Tuning a minibinder for MGME1

The target is human mitochondrial genome maintenance exonuclease 1 (MGME1).

Target sequence: VPQNWFPIFNPERSDKPNASDPSVPLKIPLQRNVIPSVTRVLQQTMTKQQVFLLERWKQRMILELGEDGFKEYTSNVFLQGKRFHEALESILSPQETLKERDENLLKSGYIESVQHILKDVSGVRALESAVQHETLNYIGLLDCVAEYQGKLCVIDWKTSEKPKPFIQSTFDNPLQVVAYMGAMNHDTNYSFQVQCGLIVVAYKDGSPAHPHFMDAELCSQYWTKWLLRLEEYTEKKKNQ

Starting binder: SPLEELLKEIEYLLKIVEWLLKEAEELYKKGDPDFALYLARMALDLAEEAARLAEETGNPELIRRAKELIERAKELIEEIERALKK

Folding the sequences together gives this model.
Amino acid sequence: VPQNWFPIFNPERSDKPNASDPSVPLKIPLQRNVIPSVTRVLQQTMTKQQVFLLERWKQRMILELGEDGFKEYTSNVFLQGKRFHEALESILSPQETLKERDENLLKSGYIESVQHILKDVSGVRALESAVQHETLNYIGLLDCVAEYQGKLCVIDWKTSEKPKPFIQSTFDNPLQVVAYMGAMNHDTNYSFQVQCGLIVVAYKDGSPAHPHFMDAELCSQYWTKWLLRLEEYTEKKKNQ
Amino acid sequence: SPLEELLKEIEYLLKIVEWLLKEAEELYKKGDPDFALYLARMALDLAEEAARLAEETGNPELIRRAKELIERAKELIEEIERALKK
């Protein structure tokens, strides 16, 4: 049970569209500061099982590829992920219809993989936008806030080279989403709230992406787990 | 010794599989079958790897435990997949 409870939702805010909503998705810049990011909190509070599996995977990859080969591999995976997110931001931005898009960004298996999901996405409210929880003292950069099949969601896009899930990259996905959600719902840069989450796993080979929808009840359950991880992180830093 | 280190690795892999299956079962009961399926599939993949390694050692207890976990994981996956088809 977390010692410092804070609600994930803000009843003073609506998730419904209104005429005063901006026509261009929000993109709040991420500012450098001393408070931790969501991803850093999760990385610093991994379970022993997650750490063991991650280190075992690294050792096997280094044995197969060599240290330099492993560094090149991980750089390429990171670049592919970055390009995927850039392509999605371009596709989902209404301003890009007035600008020439980079056609090479749009030609990837990952983009093919999410096409059927994108058909159900509308009403984009935010893209690649910073969130800050001033009370709980953490920051993040969310991928997208939009409606999915009529429900306003924080949407997080993930890449997977193979259809098999990978514990080091997937176990904490719901916590990441709800951490962004809770911060956004109480961030003064935003005037609305979001109560649902969507995690979309895209595949390099273009296979149909896997959606993972989280309603408000699930988000509340995962929010409690996030608060425990944040508390664990805070306690570790006090002892340093 | 290399054999002792391998046996310890297999033992720990089996404990991780048990942990993942418990987490997946809990998630399934709490109404997150999509994430439960991810964890159950991770558990199956690891259990199959643990079984392969255990066969190399010839240790009958480790082989038995790995095969039991494979079956447990397969049963959970089938149950979750049926629920998701509805």
């Amino acid at each position: 049970v977390p010692q410092n409870w804070f609600p994930i939702f803000n009843p003073e805010r609506s998730d419904k569209p209104n005429a005063s909503d901006p026509s261009v998705p929000l993109k709040i810049p991420l500012q450098r500061n001393v408070i931790p990011s969501v991803t850093r909190v999760l990385q610093q509070t991994m379970t022993k099982q997650q750490v063991f599996l991650l280190e075992r995977w690294k050792q096997r990859m280094i044995l197969e590829l060599g240290e330099d080969g492993f560094k090149e591999y991980t750089s390429n995976v990171f670049l592919q992920g970055k390009r995927f997110h850039e392509a999605l931001e371009s596709i989902l931005s209404p301003q890009e219809t007035l600008k020439e898009r980079d056609e090479n960004l749009l030609k990837s298996g990952y983009i093919e993989s999410v096409q059927h999901i994108l058909k159900d996405v509308s009403g984009v409210r935010a893209l690649e936008s910073a969130v800050q929880h001033e009370t709980l003292n953490y920051i993040g950069l969310l991928d997208c806030v939009a409606e999915y099949q009529g429900k306003l969601c924080v949407i997080d896009w993930k890449t997977s080279e193979k259809p098999k899930p990978f514990i080091q990259s997937t176990f904490d996905n719901p916590l990441q989403v709800v951490a962004y959600m809770g911060a956004m719902n109480h961030d003064t840069n935003y005037s609305f709230q979001v109560q649902c989450g969507l995690i979309v796993v895209a595949y390099k080979d273009g296979s149909p992406a896997h959606p993972h929808f989280m309603d408000a009840e699930l988000c509340s359950q995962y929010w409690t787990k996030w608060l425990l991880r944040l508390e664990e992180y805070t306690e570790k830093k006090k002892n340093q | 010794s290399p054999l002792e280190e391998l046996l310890k690795e297999i033992e720990y892999l089996l404990k991780i599989v048990e942990w993942l299956l418990k987490e997946a079962e809990e998630l399934y009961k709490k109404g997150d079958p999509d994430f439960a399926l991810y964890l159950a599939r991770m558990a199956l993949d690891l259990a199959e790897e643990a079984a392969r390694l255990a066969e190399e050692t010839g240790n009958p207890e480790l082989i038995r435990r790995a095969k039991e976990l494979i079956e447990r994981a397969k049963e959970l996956i089938e149950e979750i997949e049926r629920a998701l088809k509805k």

All structures and binding outcomes here are computed predictions, not measurements.

The first variant changes the binder's K to Q at position 15 and F to Y at 35. K15, on helix 1, has no steady partner, while F35, on helix 2, rests against target F171, P174 and H212. This variant is predicted to bind far less strongly, so the starting design remains the current lead. Y35 adds hydrogen bonds to the target backbone at T170 and F171, but binder D32 and D34 lose some packing. Neither substitution can be blamed alone.

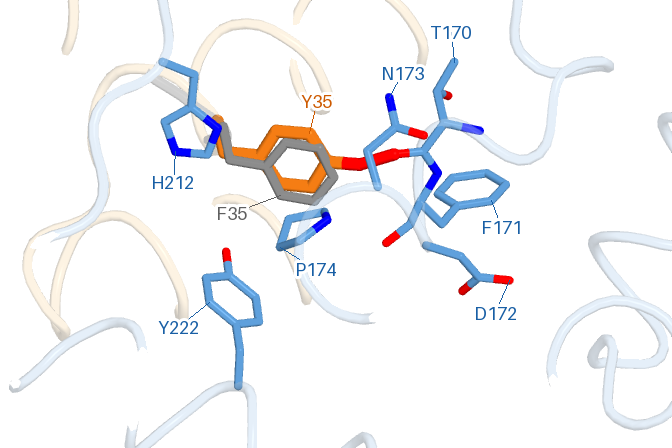
F to Y at 35 near target F171, P174 and H212, with the old side chain gray, the new one orange and target residues blue. The close-ups each come from a single predicted structure, whose polar contacts are dashed; the text goes by what most predictions agree on, which may be fewer bonds.

Next come E to Y at position 23, D to E at 34 and F to L at 35. E23 has no steady contact, while D34 and F35 both touch target H212. Binding is predicted to be far looser than the current lead's. No reliable pose emerges, so contacts cannot explain the drop.

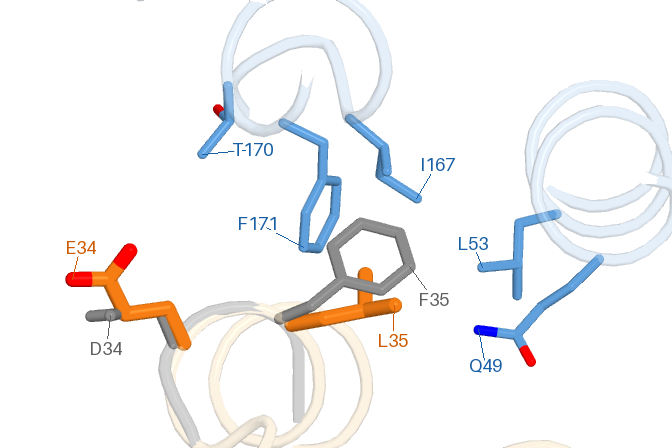
F to L at 35 and D to E at 34 near target L53 and F171, with the old binder laid onto the new pose.

On helix 2, a variant changes L to A at position 37, Y to W at 38 and L to M at 39. L37 has no regular partner, Y38 meets target P165, and L39 meets target F171. The computed outcome is strongly negative for binding. W38 and M39 keep those partners, but the binder's E9 and L13 let go of target R56, which may contribute.

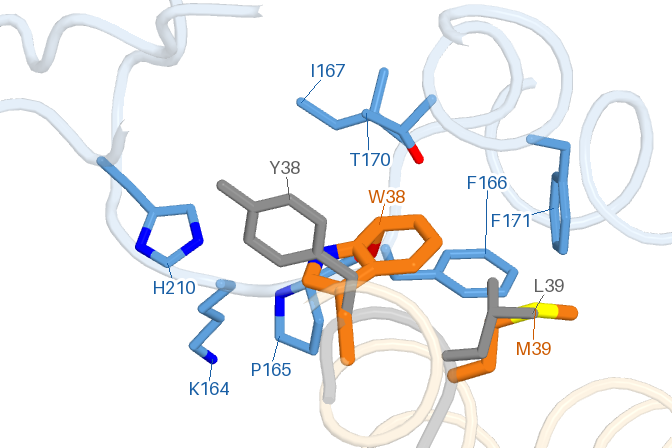
Y to W at 38 and L to M at 39 near target P165, T170 and F171.

Another variant changes K to M at position 30 and D to Y at 34. K30, on helix 1, grazes target L218 and Q221, and D34 touches target H212. It is predicted to bind slightly more strongly and becomes the current lead. M30 lies against target Q221, Y222 and K225, with a backbone hydrogen bond to Q221, while Y34 spans target H210 and H212. Both uncharged side chains plausibly cover this surface better.

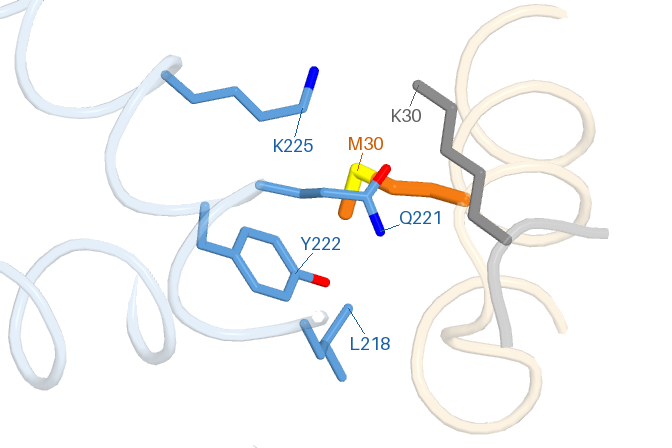
K to M at 30 near target Q221, Y222 and K225.

Next are M to Q at position 30 and D to Y at 32. M30 holds its new contacts, and D32, in the binder's loop, hydrogen bonds to target H212 and Y222. The prediction is much looser binding. The pose shifts, Q30 only brushes target Q221, and Y32 bonds to target D215 instead. The bulky ring probably cannot reproduce aspartate's geometry.

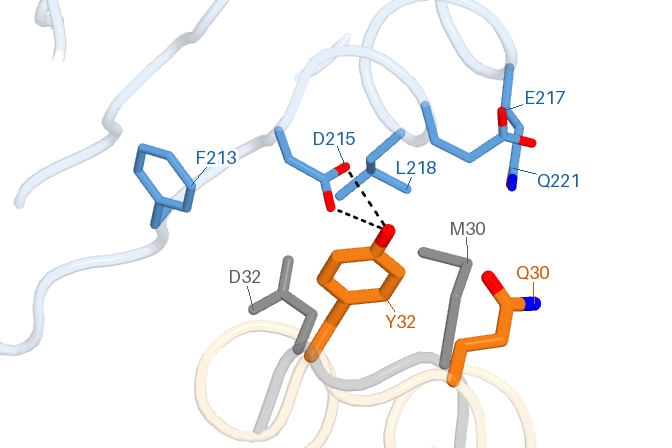
D to Y at 32 and M to Q at 30 near target D215, L218 and Q221, with the old binder laid onto the new pose.

A variant combines E to L at position 9, Y to W at 34 and E to D at 49. In the current lead, E9 has no steady contact, Y34 touches target H210 and H212, and E49 skims target R56 and R60. The computed effect is roughly flat, and the lead stays. W34 hydrogen bonds to target H210 and D49 forms salt bridges with both arginines, but lost contacts at binder E26 and F35 may offset this.

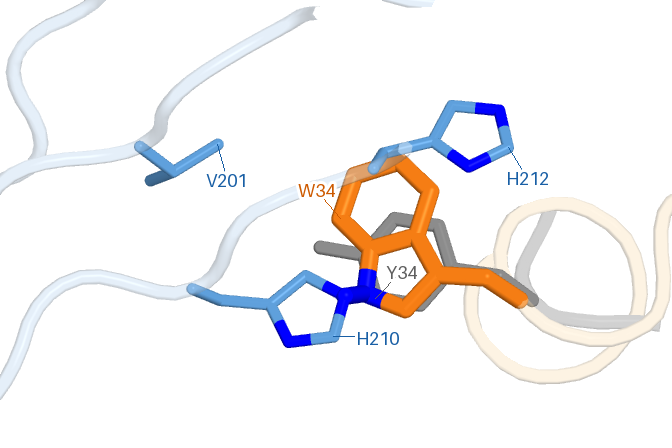
Y to W at 34 near target V201, H210 and H212.

E to L at position 9 now accompanies D to N at 32, replacing an unengaged glutamate and the aspartate that bonds to target H212 and Y222. This variant is expected to bind far less strongly. L9 finds no steady partner, and N32 touches H212 with neither hydrogen bond, pointing to the loop as the likely cause.

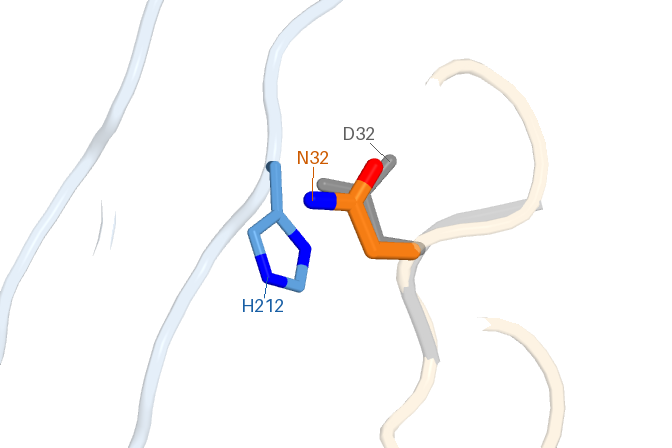
D to N at 32 near target H212, with the old binder laid onto the new pose.

D to N at position 32 then appears alone, altering the same link to target H212 and Y222. Predicted binding is again far looser. N32 keeps a hydrogen bond to H212 but loses Y222, as does binder L27. Asparagine is nearly aspartate's size, so the site probably needs the carboxylate's charge or its paired acceptor oxygens.

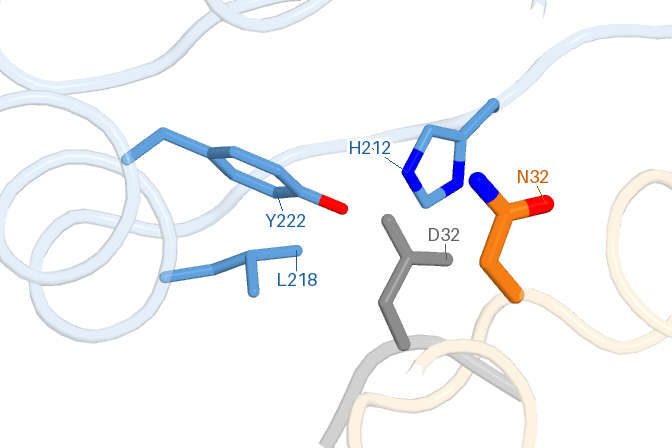
D to N at 32 near target H212, L218 and Y222.

The next variant changes I to S at position 16, F to Y at 35 and E to D at 49. I16 touches target Q49, F52 and L53, F35 meets target P174, I199 and H212, and E49 grazes target R56 and R60. The computed outcome is positive for binding, and all three carry forward. S16 keeps L53, Y35 reaches target T170, and D49 forms salt bridges with both arginines. Y35 and D49 have each appeared without a gain, so the benefit may depend on S16 or on the combination.

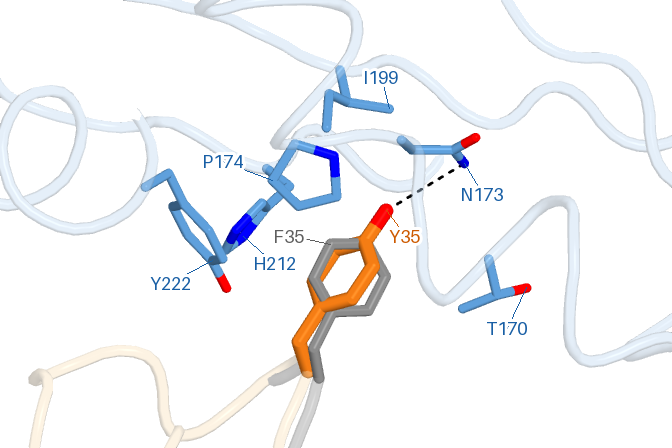
F to Y at 35 near target T170, P174 and H212.

Y to W at both positions 34 and 38 enlarges two rings, the first touching target H210 and H212, the second target T170. The variant is predicted to bind about as strongly and is not kept. W34 adds target V201 and a hydrogen bond to H210, while W38 moves to target P163, K164 and P165. Extra contact apparently need not mean a better fit.

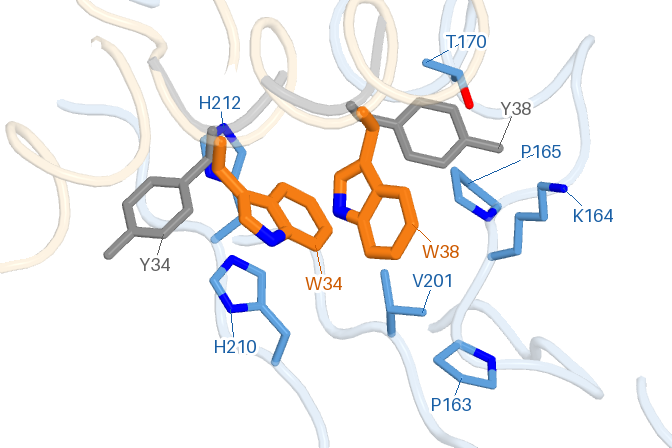
Y to W at 34 and 38 near target P165, V201 and H210.

Y to H at position 38 shrinks the ring that rests on target T170. Modelled binding is indistinguishable from the current lead's, so Y38 stays. H38 merely brushes target P163, suggesting that the tyrosine's contact contributes little here.

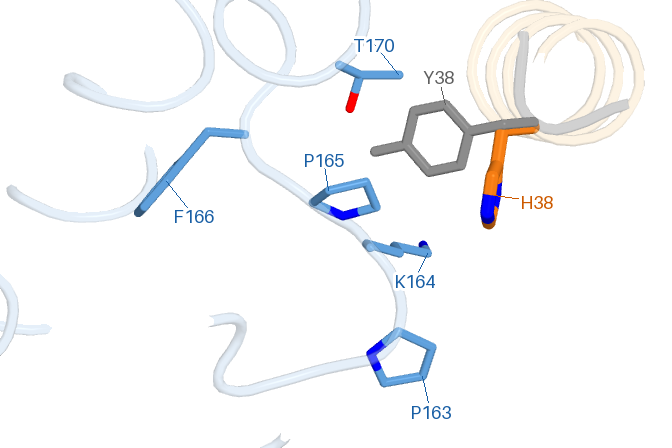
Y to H at 38 near target P163, P165 and T170.

On helix 1, Y to E at position 12 replaces a ring lying against target F52. The computed effect favors binding, making this the current lead. E12 still touches F52 and gains no salt bridge, while binder D49 loses its bridge to target R60. The contacts do not explain the gain, though negative charge might suit a target helix bearing R56 and R60.

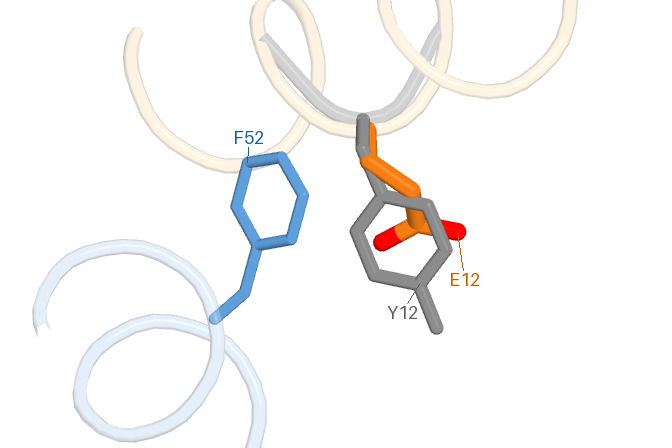
Y to E at 12 beside target F52.

Next come M to A at position 30, D to H at 32 and Y to M at 35. M30 touches target Q221, Y222 and K225, D32 bonds to target H212 and Y222, and Y35 bonds to target N173. The variant is predicted to bind far less strongly. The pose shifts, A30 loses contact, H32 meets target E217 and L218, and M35 reaches target M214. Losing the aspartate could be enough to explain this.

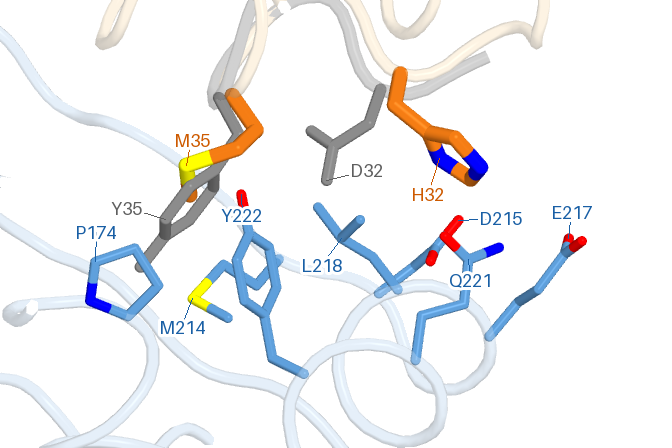
Y to M at 35 and D to H at 32 near target M214, E217 and L218, with the old binder laid onto the new pose.

A broader variant changes L to K at position 3, E to L at 9, K to E at 15, Y to W at 38 and L to F at 46. L3 has no steady partner, E9 pairs with target R56, and K15 grazes target Q49. Y38 touches target P165, F166 and S169, and L46 meets target L53. Predicted binding is tighter, and this becomes the current lead. L9 lies against target F52 and R56, W38 reaches target V201, and F46 spans target L53, R56 and I167. K3 and E15 make no steady contact, while binder D45 gains a salt bridge to target R60. Broader hydrophobic packing may be responsible, but no substitution is isolated.

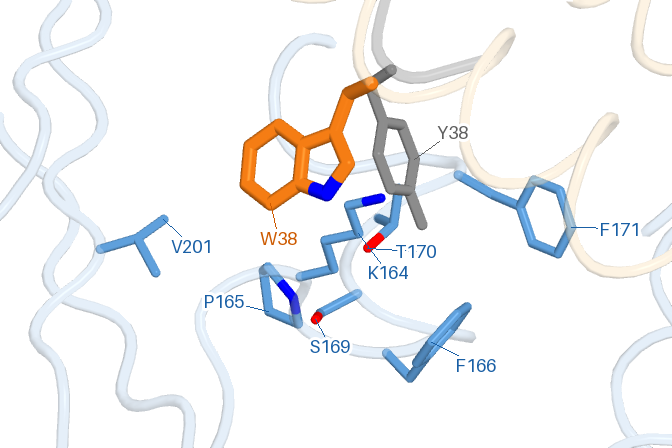
Y to W at 38 near target P165, S169 and V201.

L to D at position 13 puts a charge where leucine touches target F52. The computed outcome is negative for binding. D13 forms a salt bridge with target R56, but binder W19, E26 and M30 each lose an interaction. The new ion pair may not repay the cost of partly burying a carboxylate, and aspartate is also a poor helix former.

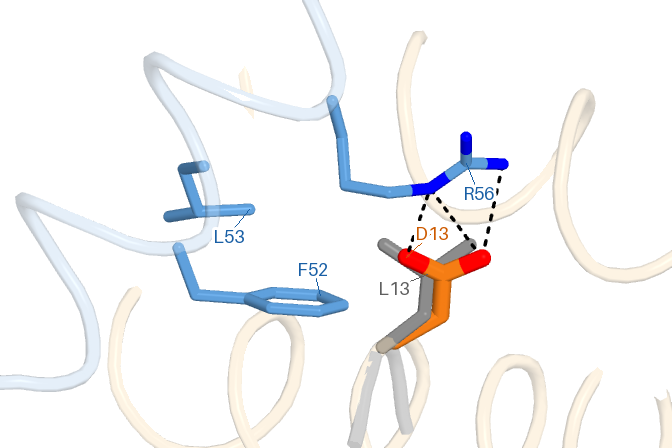
L to D at 13 near target F52, L53 and R56.

Another variant changes E to R at position 5, K to E at 8 and Y to W at 34. Only Y34 has a steady partner, target H210. It is expected to bind about as strongly, leaving the lead unchanged. W34 hydrogen bonds to H210 and adds target V201 and H212, yet tyrosine again seems sufficient.

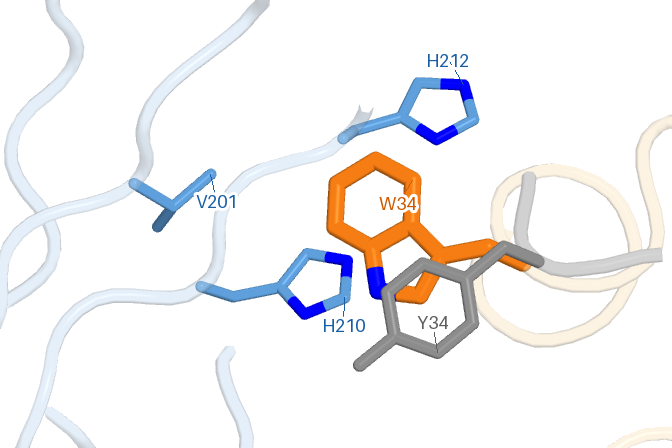
Y to W at 34 near target V201, H210 and H212.

L to E at position 84 alters a helix 3 residue with no steady target contact. Predicted binding is essentially unchanged, and L84 stays. Contacts shuffle around binder Y35, but E84 remains off the interface, which probably explains its neutrality.

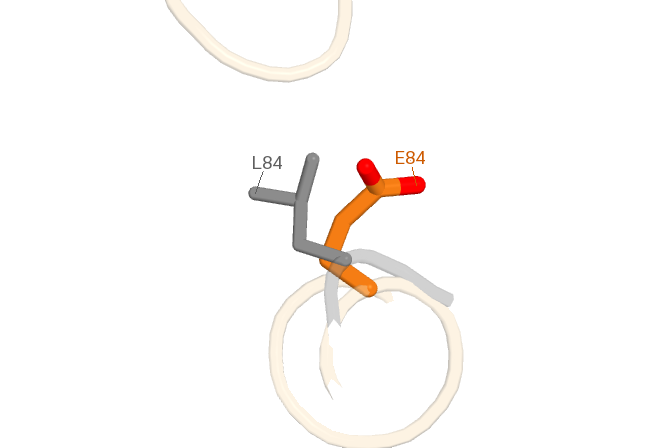
L to E at 84, with no target residue close enough to draw.

Y to L at position 28 changes a helix 1 residue that also lacks a target partner. The computed effect is flat, and Y28 stays. L28 makes no steady contact either, so the ring is probably dispensable.

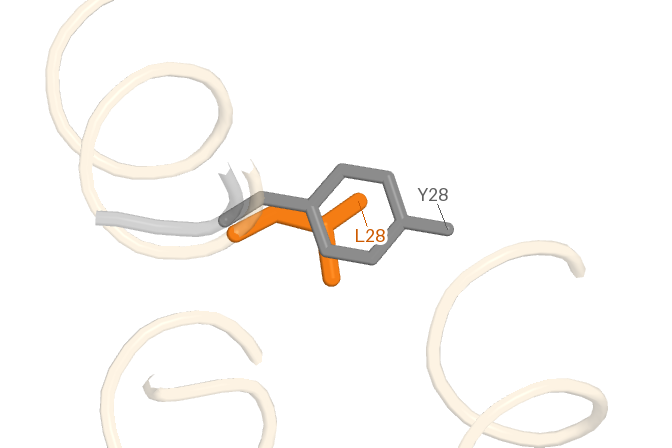
Y to L at 28, with no target residue close enough to draw.

The best design overall is the variant that brings in K3, L9, E15, W38 and F46, on top of the earlier E12, S16, M30, Y34, Y35 and D49. It is predicted to bind far more strongly than the start.

Final binder: SPKEELLKLIEELLESVEWLLKEAEELYKMGDPYYALWLARMALDFAEDAARLAEETGNPELIRRAKELIERAKELIEEIERALKK

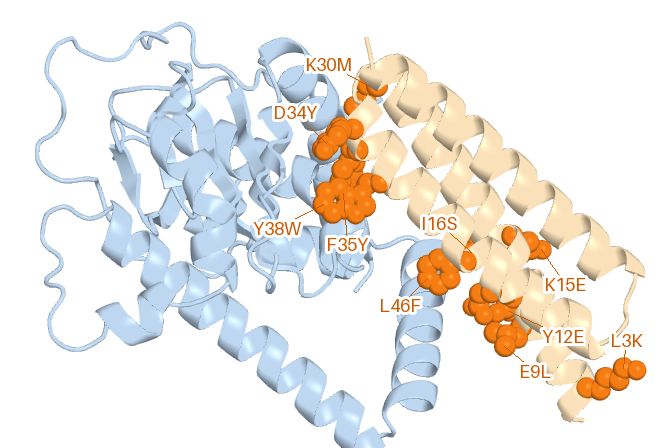
The final complex, with the target pale blue, the binder pale orange and side chains that differ from the start as orange spheres.

Above all, the predictions favor aspartate at binder position 32, hydrogen bonded to target H212 and Y222. Around it, they favor methionine at 30 along target Q221, Y222 and K225, an aromatic ring at 34 against target H210, and another at 35 against target F171 and P174, although these preferences come from combined substitutions. Binder W19, L20 and M42 complete the cover over target F171.

At the target helix bearing F52, L53, R56 and R60, the favored design has hydrophobic side chains at binder positions 9, 13 and 46, a small serine at 16, and acids at 12, 45 and 49. Position 38 accepts several kinds of ring, and the substitutions at 28 and 84 make little difference. The predictions argue against replacing binder D32, even with asparagine, against trading binder L13 for aspartate, and against assuming that an added hydrogen bond or salt bridge means tighter binding.